A minibinder against a Hyphomicrobiales protein tyrosine phosphatase

The surface this binder covers is made mostly of loops, which present a tryptophan, a histidine, two neighbouring tyrosines and several aspartates. It belongs to a protein tyrosine phosphatase from Hyphomicrobiales. Every structure and every effect on binding described here is computed, not measured.

Target sequence: MTAQPKTSILFVCLGNICRSPLAEGVFGHVLEEHGTRGGFLLDSAGTGGWHIGSPPDRRSIAVAARNGLDISGLRARKIMADDFHRFDIILGMDRANVADLQRIAPAPTRAKIHLYLDFAQGRASDVPDPYYGDAKDFENVYRMIRNASESLAGRLPDRAPAPESGQASSTM

Starting binder, 83 residues: MVEELKELLKKPPTAEEIIELAEFLLELAEEEAKEEDPEERKALEFFIFHLKRFLRFAKRVAKKDPKKVKKALKRFIKRIENQ

Here is the predicted structure of the unmutated complex.
């Protein structure tokens, strides 16, 4: 018997060094705390290509480390056409990310694209880009992502085996 | 283009003045990038990428904490000059 299908989630921001690697790492950690990590495939990407191959921003690494999480092994990459087929859920960290994703996504895949805080918490708002901010801006971004990750874990059910739907025997 | 922003810092500028100059420079850079050869276009694209990123931050914080706009501009200039 093959393994159960995983829920695949892609977190997307502009550069894939500040916000989306935090979202990937923090959500993975929350899922581990809940014992449900194994049901998920997680990744992150950027809509821009200027940071490809870089580790996360040192300030994001630092805020994660202060909260018990090591994201330093992640590497930035640009969103690819295949991502829209590989992932079930694609979360833009802000509305500009979502707009860019909608513009480049094949039409059948656009329904997978959501605003991160809206999808996780029902809040139509951005995770702000902290790149030109200070340490407080990075701490605020971490806190937003941690809270959203808890909500997201609560919304996405642990992947139980799919029931035998639609083919319930006609025991007539 | 960085030089105009550095000159602005020598005068105590408002957050609005910084944003207005940055928006003007973004328009100029985007027009120039359309017509430059590949090497010059790449440098302009790096500048445009970071200038857009700076502007989004600056506009978000300008009303509540205008001092952050000036700090962010200094970080932007440093990022551009270190490339």
């Amino acid at each position: 018997m093959t393994a159960q299908p995983k829920t695949s989630i892609l977190f997307v921001c502009l550069g894939n060094i500040c916000r989306s690697p935090l979202a990937e790492g923090v959500f993975g950690h929350v899922l581990e705390e809940h014992g449900t990590r194994g049901g998920f495939l997680l990744d992150s990407a950027g809509t821009g290509g200027w940071h490809i191959g870089s580790p996360p921003d040192r300030r994001s690494i630092a805020v994660a480390a202060r909260n018990g999480l090591d994201i330093s092994g992640l590497r930035a990459r640009k969103i690819m056409a295949d991502d829209f087929h590989r992932f079930d859920i694609i979360l833009g960290m802000d509305r500009a990310n979502v707009a860019d994703l909608q513009r480049i996504a094949p039409a059948p895949t656009r329904a997978k694209i959501h605003l991160y805080l809206d999808f996780a918490q029902g809040r139509a708002s951005d995770v702000p880009d902290p790149y030109y901010g200070d340490a407080k801006d990075f701490e605020n971004v971490y806190r937003m992502i941690r809270n959203a990750s808890e909500s997201l874990a609560g919304r996405l059910p642990d992947r139980a085996p799919a029931p035998e739907s639609g083919q319930a025997s006609s025991t007539m | 283009m960085v030089e105009e922003l550095k000159e602005l810092l020598k005068k105590p500028p408002t957050a609005e003045e910084i944003i207005e100059l940055a928006e003007f420079l973004l328009e100029l850079a985007e027009e120039e990038a359309k017509e430059e050869d590949p090497e010059e276009r790449k440098a302009l694209e790096f500048f445009i990428f970071h200038l857009k990123r700076f502007l989004r931050f600056a506009k978000r914080v300008a009303k509540k904490d205008p001092k952050k706009v000036k700090k962010a501009l200094k970080r932007f200039i440093k990022r551009i000059e270190n490339q």

The binder's helix 3 runs across the target's W50, H51 and L14 and the loop from P128 to G133, while helix 4 meets Y131, Y132 and D137. Each mutant is compared with the template, the best design so far. Substitutions are always in the binder.

1. What does R75F do, given that R75 in helix 4 rests on the target's Y132 and hydrogen-bonds to the backbone of Y132 and G133? The mutant ranks about the same, and the template stays. F75 lies against both Y131 and Y132, and the binder's K68 gains a salt bridge to D134. These gains may offset the lost hydrogen bonds.

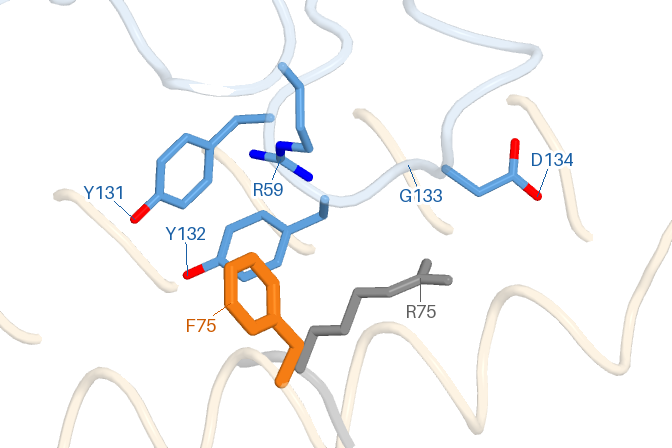
R75F beside target Y131, Y132 and G133, with the old side chain gray, the new one orange and target residues blue. In every panel, a dashed line is a polar contact in that particular model; the description keeps to bonds found in a majority of the models.

2. What if R75F comes with H50Q, replacing a helix 3 histidine that touches the target's Y131 and hydrogen-bonds to Y132? This pair ranks better and becomes the template. Q50 keeps the bond to Y132 but leaves Y131, F75 contacts both tyrosines, and the binder's A72 loses touch with Y132. Since R75F alone makes little difference, H50Q appears to tip the balance, perhaps because a flexible amide supplies the bond without a ring's bulk.

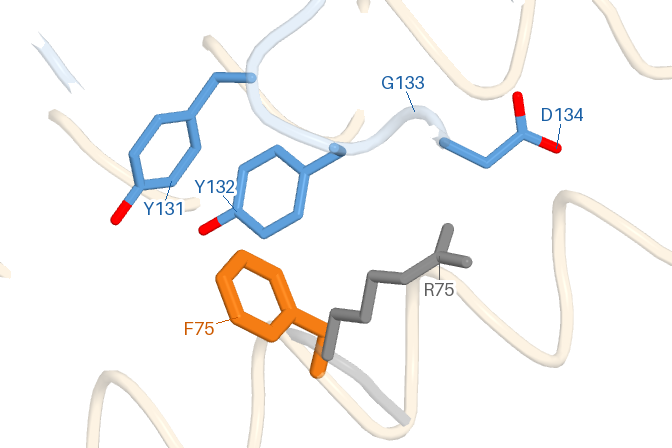
R75F with target Y131, Y132, G133 and D134.

3. How does R60H with F76L fare, when R60 in helix 3 touches the target's P128 and hydrogen-bonds to the D129 backbone, and F76 in helix 4 lies on Y132? It ranks far worse. H60 still meets P128 but loses the bond, while L76 stays on Y132 and the binder's R79 picks up packing against Y131. Histidine's shorter reach or the missing aromatic ring at 76 could be responsible.

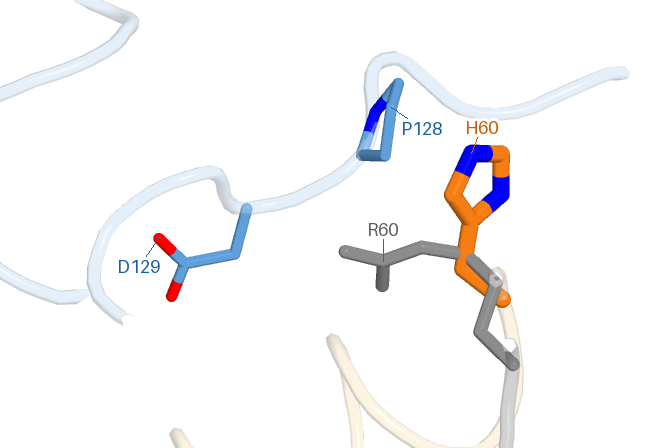
R60H with target P128 and D129.

4. In helix 3, F46 sits against the target's W50, and F57 covers Y132 and G133, so what follows from F46I with F57W? The mutant ranks far worse. No reliable bound arrangement emerges, leaving no new contacts to read. A branched side chain may cover W50 poorly, or a larger ring may crowd the loop.

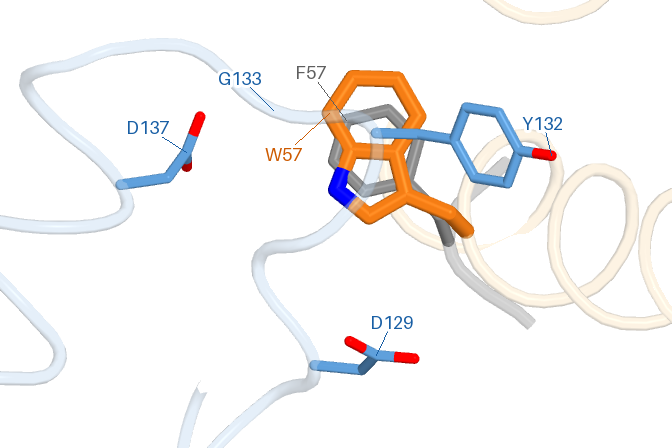
F57W with target D129, Y132, G133 and D137.

5. The target's Y132 shares a hydrogen bond with the binder's Q50 and packs against F54, both in helix 3; what happens with Q50V and F54Y? Together they rank far worse, and the binder's placement is uncertain. Valine has no side-chain group for hydrogen bonding, and tyrosine adds a hydroxyl that needs room and a partner. Either might matter.

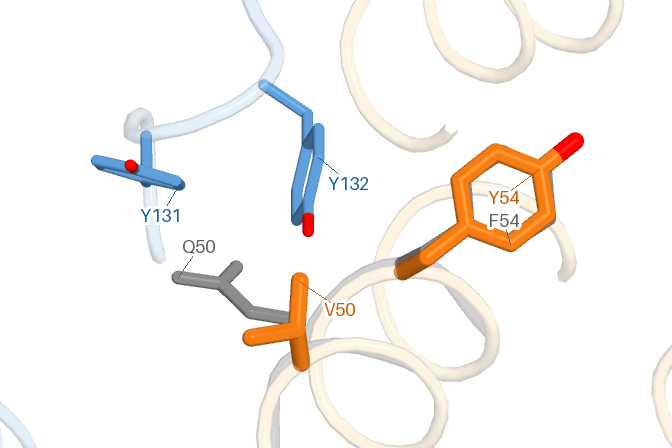
Q50V and F54Y with target Y131 and Y132.

6. What about F46W with F76V, changing the phenylalanines that rest on the target's W50 and Y132 respectively? This mutant also ranks far worse. One side chain grows and the other shrinks, but without a dependable model of the complex, the cause remains open.

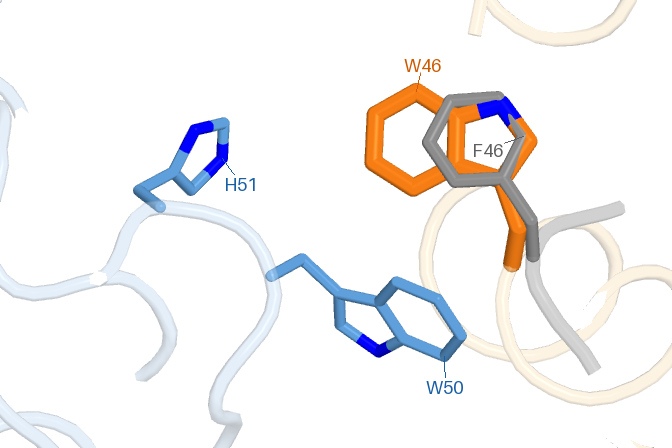
F46W with target W50 and H51.

7. Where do Q50L and F75M lead, replacing the glutamine bonded to the target's Y132 and the ring lying on Y131 and Y132? They lead to a design that ranks far worse. M75 touches both tyrosines, but L50 bonds to Y132 only through backbone. The binder's A72 regains Y132, and its R53 sits near the target's R19, a like charge. Losing the amide at 50 is a plausible cause, though it is not isolated.

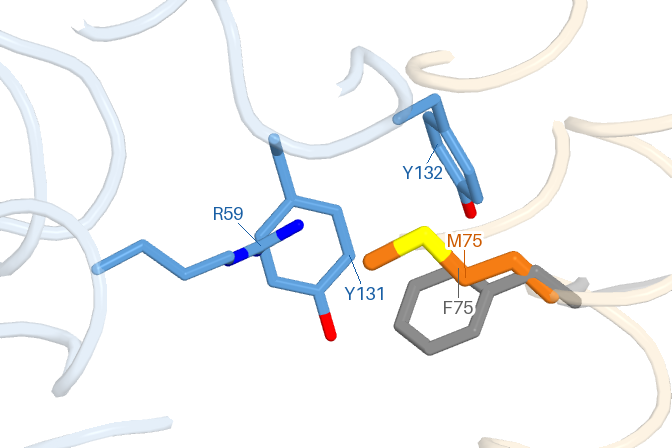
F75M with target R59, Y131 and Y132.

8. What does F49Y change, at a helix 3 position that packs against the target's L14 and W50? The mutant ranks better and is the new template. Y49 keeps both contacts and adds a hydrogen bond to the target's H51. The hydroxyl is the only chemical difference, so the likely benefit is a polar partner gained at no cost in packing.

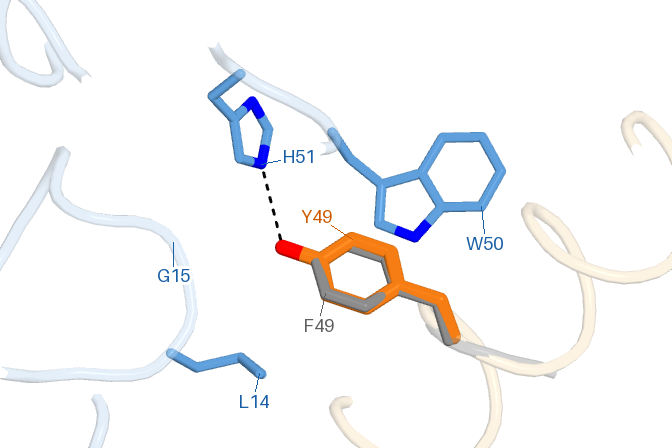
F49Y with target L14, G15, W50 and H51.

9. How do F46I and F76W do together, in place of the rings on the target's W50 and Y132? They rank far worse. Each new side chain still touches the same partner, but the binder's E45 loses contact with W50, and Q50 now bonds to Y132 only through backbone. The altered shapes may shift how the helices sit, disturbing residues that are themselves unchanged.

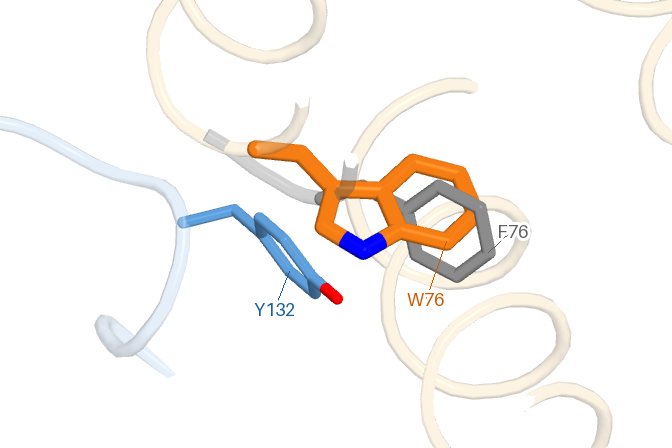
F76W with target Y132.

10. Y49 touches the target's L14 and W50 and bonds to H51, while Q50 bonds to Y132; what is the effect of Y49F with Q50A? The result ranks far worse. F49 keeps the packing without the H51 bond, and A50 is left with a backbone bond to Y132. Y49F undoes the earlier gain, and the size of the drop suggests that losing the glutamine costs something too.

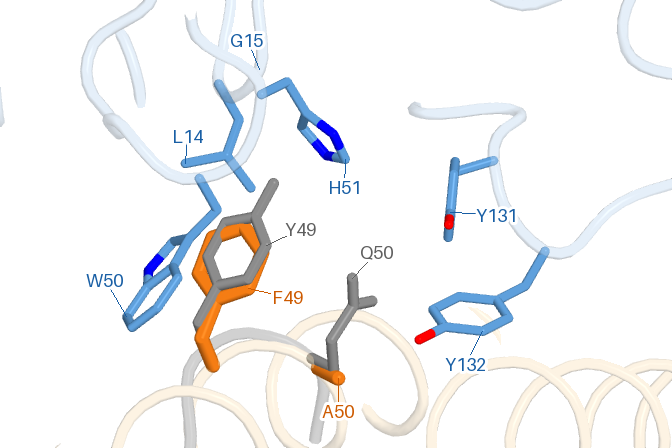
Y49F and Q50A with target L14, W50, H51, Y131 and Y132.

11. What does R53T do, when this helix 3 arginine touches the target's L14, Y131 and Y132 and forms a salt bridge with D129, yet lies near the positive R19? It ranks far worse. T53 reaches only the tyrosines, and the salt bridge between the binder's R56 and D94 disappears as well. Arginine's length and charge apparently outweigh any repulsion from R19.

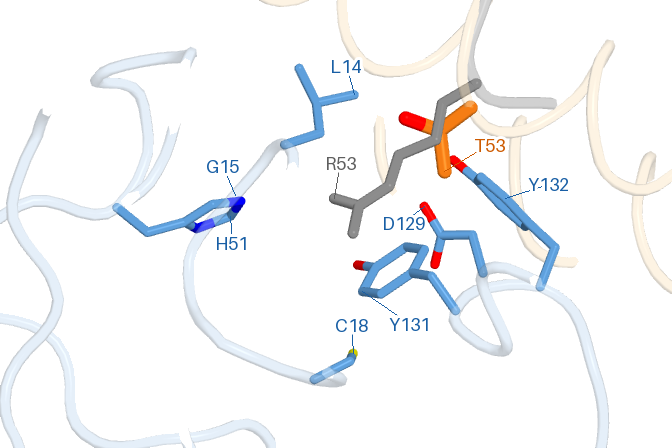
R53T with target L14, D129, Y131 and Y132.

12. In helix 4, R79 hydrogen-bonds to the target's Y131; how does R79Y compare? The mutant ranks far worse. Y79 packs against Y131 instead of bonding to it. That exchange does not clearly explain so large a drop, though a bulky, rigid ring may fit poorly here.

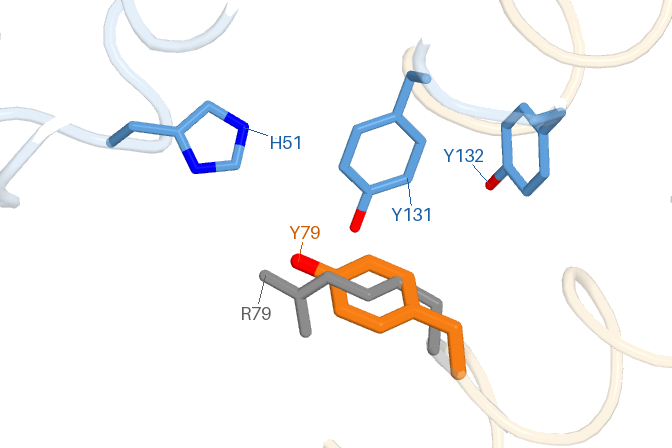
R79Y with target H51, Y131 and Y132.

13. What happens when F75D puts a negative charge in place of the ring on the target's Y131 and Y132? The design ranks about the same, so F75 is kept. D75 touches only Y132. Meanwhile the binder's Q50 gains a hydrogen bond to Y131, and its R79 packs on Y132 while nearing the target's positive R59. Position 75 seems tolerant, perhaps because its neighbours can adjust.

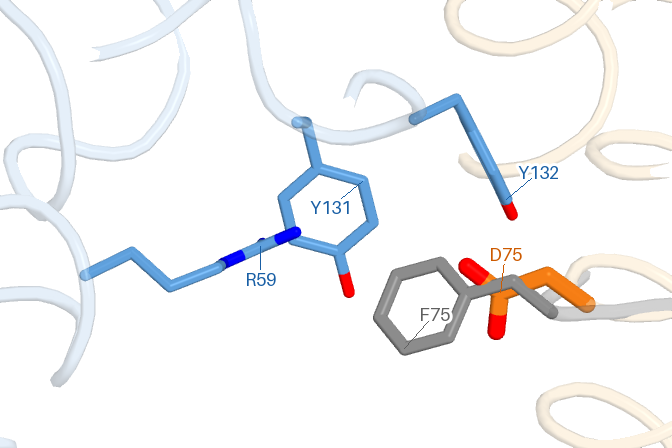
F75D with target R59, Y131 and Y132.

14. What comes of R79V with Q83H, replacing the arginine bonded to the target's Y131 and a terminal loop residue with no steady target contact? The pair ranks better and takes over as template. V79 only grazes Y131 and Y132, and H83 just brushes the target's W50. Such faint contacts do not explain the gain, and neither substitution can claim it alone, but the bond from R79 is evidently dispensable in this combination.

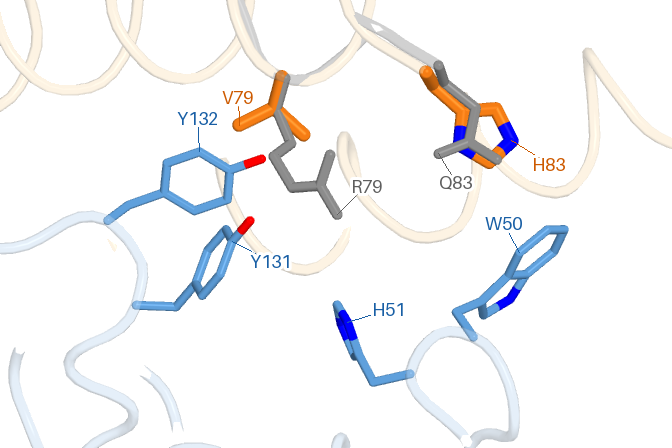
R79V and Q83H with target W50, H51, Y131 and Y132.

15. How does R53T fare alongside F57L, when R53 pairs with the target's D129 and touches L14 and both tyrosines, and F57 covers Y132 and G133? The mutant ranks far worse. T53 again keeps only the tyrosines, and L57 meets Y132 but not G133. R53T alone causes a large drop on the previous template, so the effect of F57L cannot be read here.

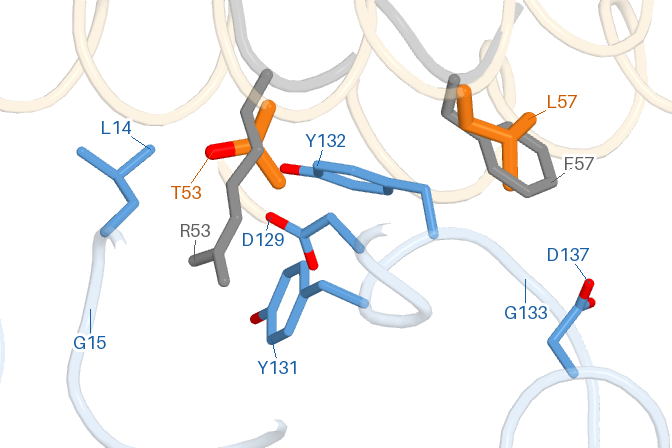
R53T and F57L with target L14, D129, Y131, Y132 and G133.

The best design overall is mutant 14, which carries F49Y, H50Q, R75F, R79V and Q83H. It ranks far better than the start, and its interface is predicted with confidence.

Final sequence: MVEELKELLKKPPTAEEIIELAEFLLELAEEEAKEEDPEERKALEFFIYQLKRFLRFAKRVAKKDPKKVKKALKFFIKVIENH

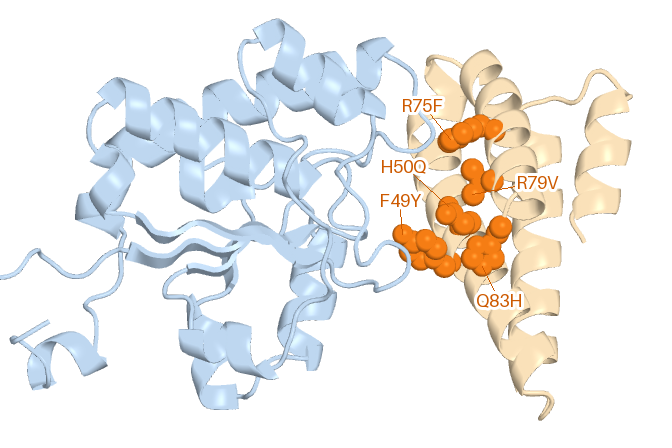
The final complex, with the target pale blue, the binder pale orange and the side chains that differ from the start as orange spheres.

What, then, does this target want? The predictions favor a helix 3 that combines aromatic packing with well-placed polar groups. Binder position 53 calls for a long, positive arginine to reach the target's D129. Position 49 prefers tyrosine, which covers L14 and W50 while bonding to H51. Position 50 does best with glutamine bonded to Y132, and every mutant with a nonpolar residue there ranks far worse, though each carries a second substitution.

The favored design also keeps the binder's F46 on the target's W50, and F54, F57 and F76 around Y132. These phenylalanines are changed only in paired substitutions, so their individual importance is uncertain, but no replacement ranks well. Around them, the binder's R56 pairs with D94, R60 bonds to the D129 backbone, and K68 pairs with D134 and D137.

Position 75 accepts quite different side chains, and a small valine at 79 does well in company with H83. The predictions argue against shortening R53, removing the polar groups at 49 and 50, placing tyrosine at 79, or reshaping the phenylalanines that rest on the target's W50 and Y132.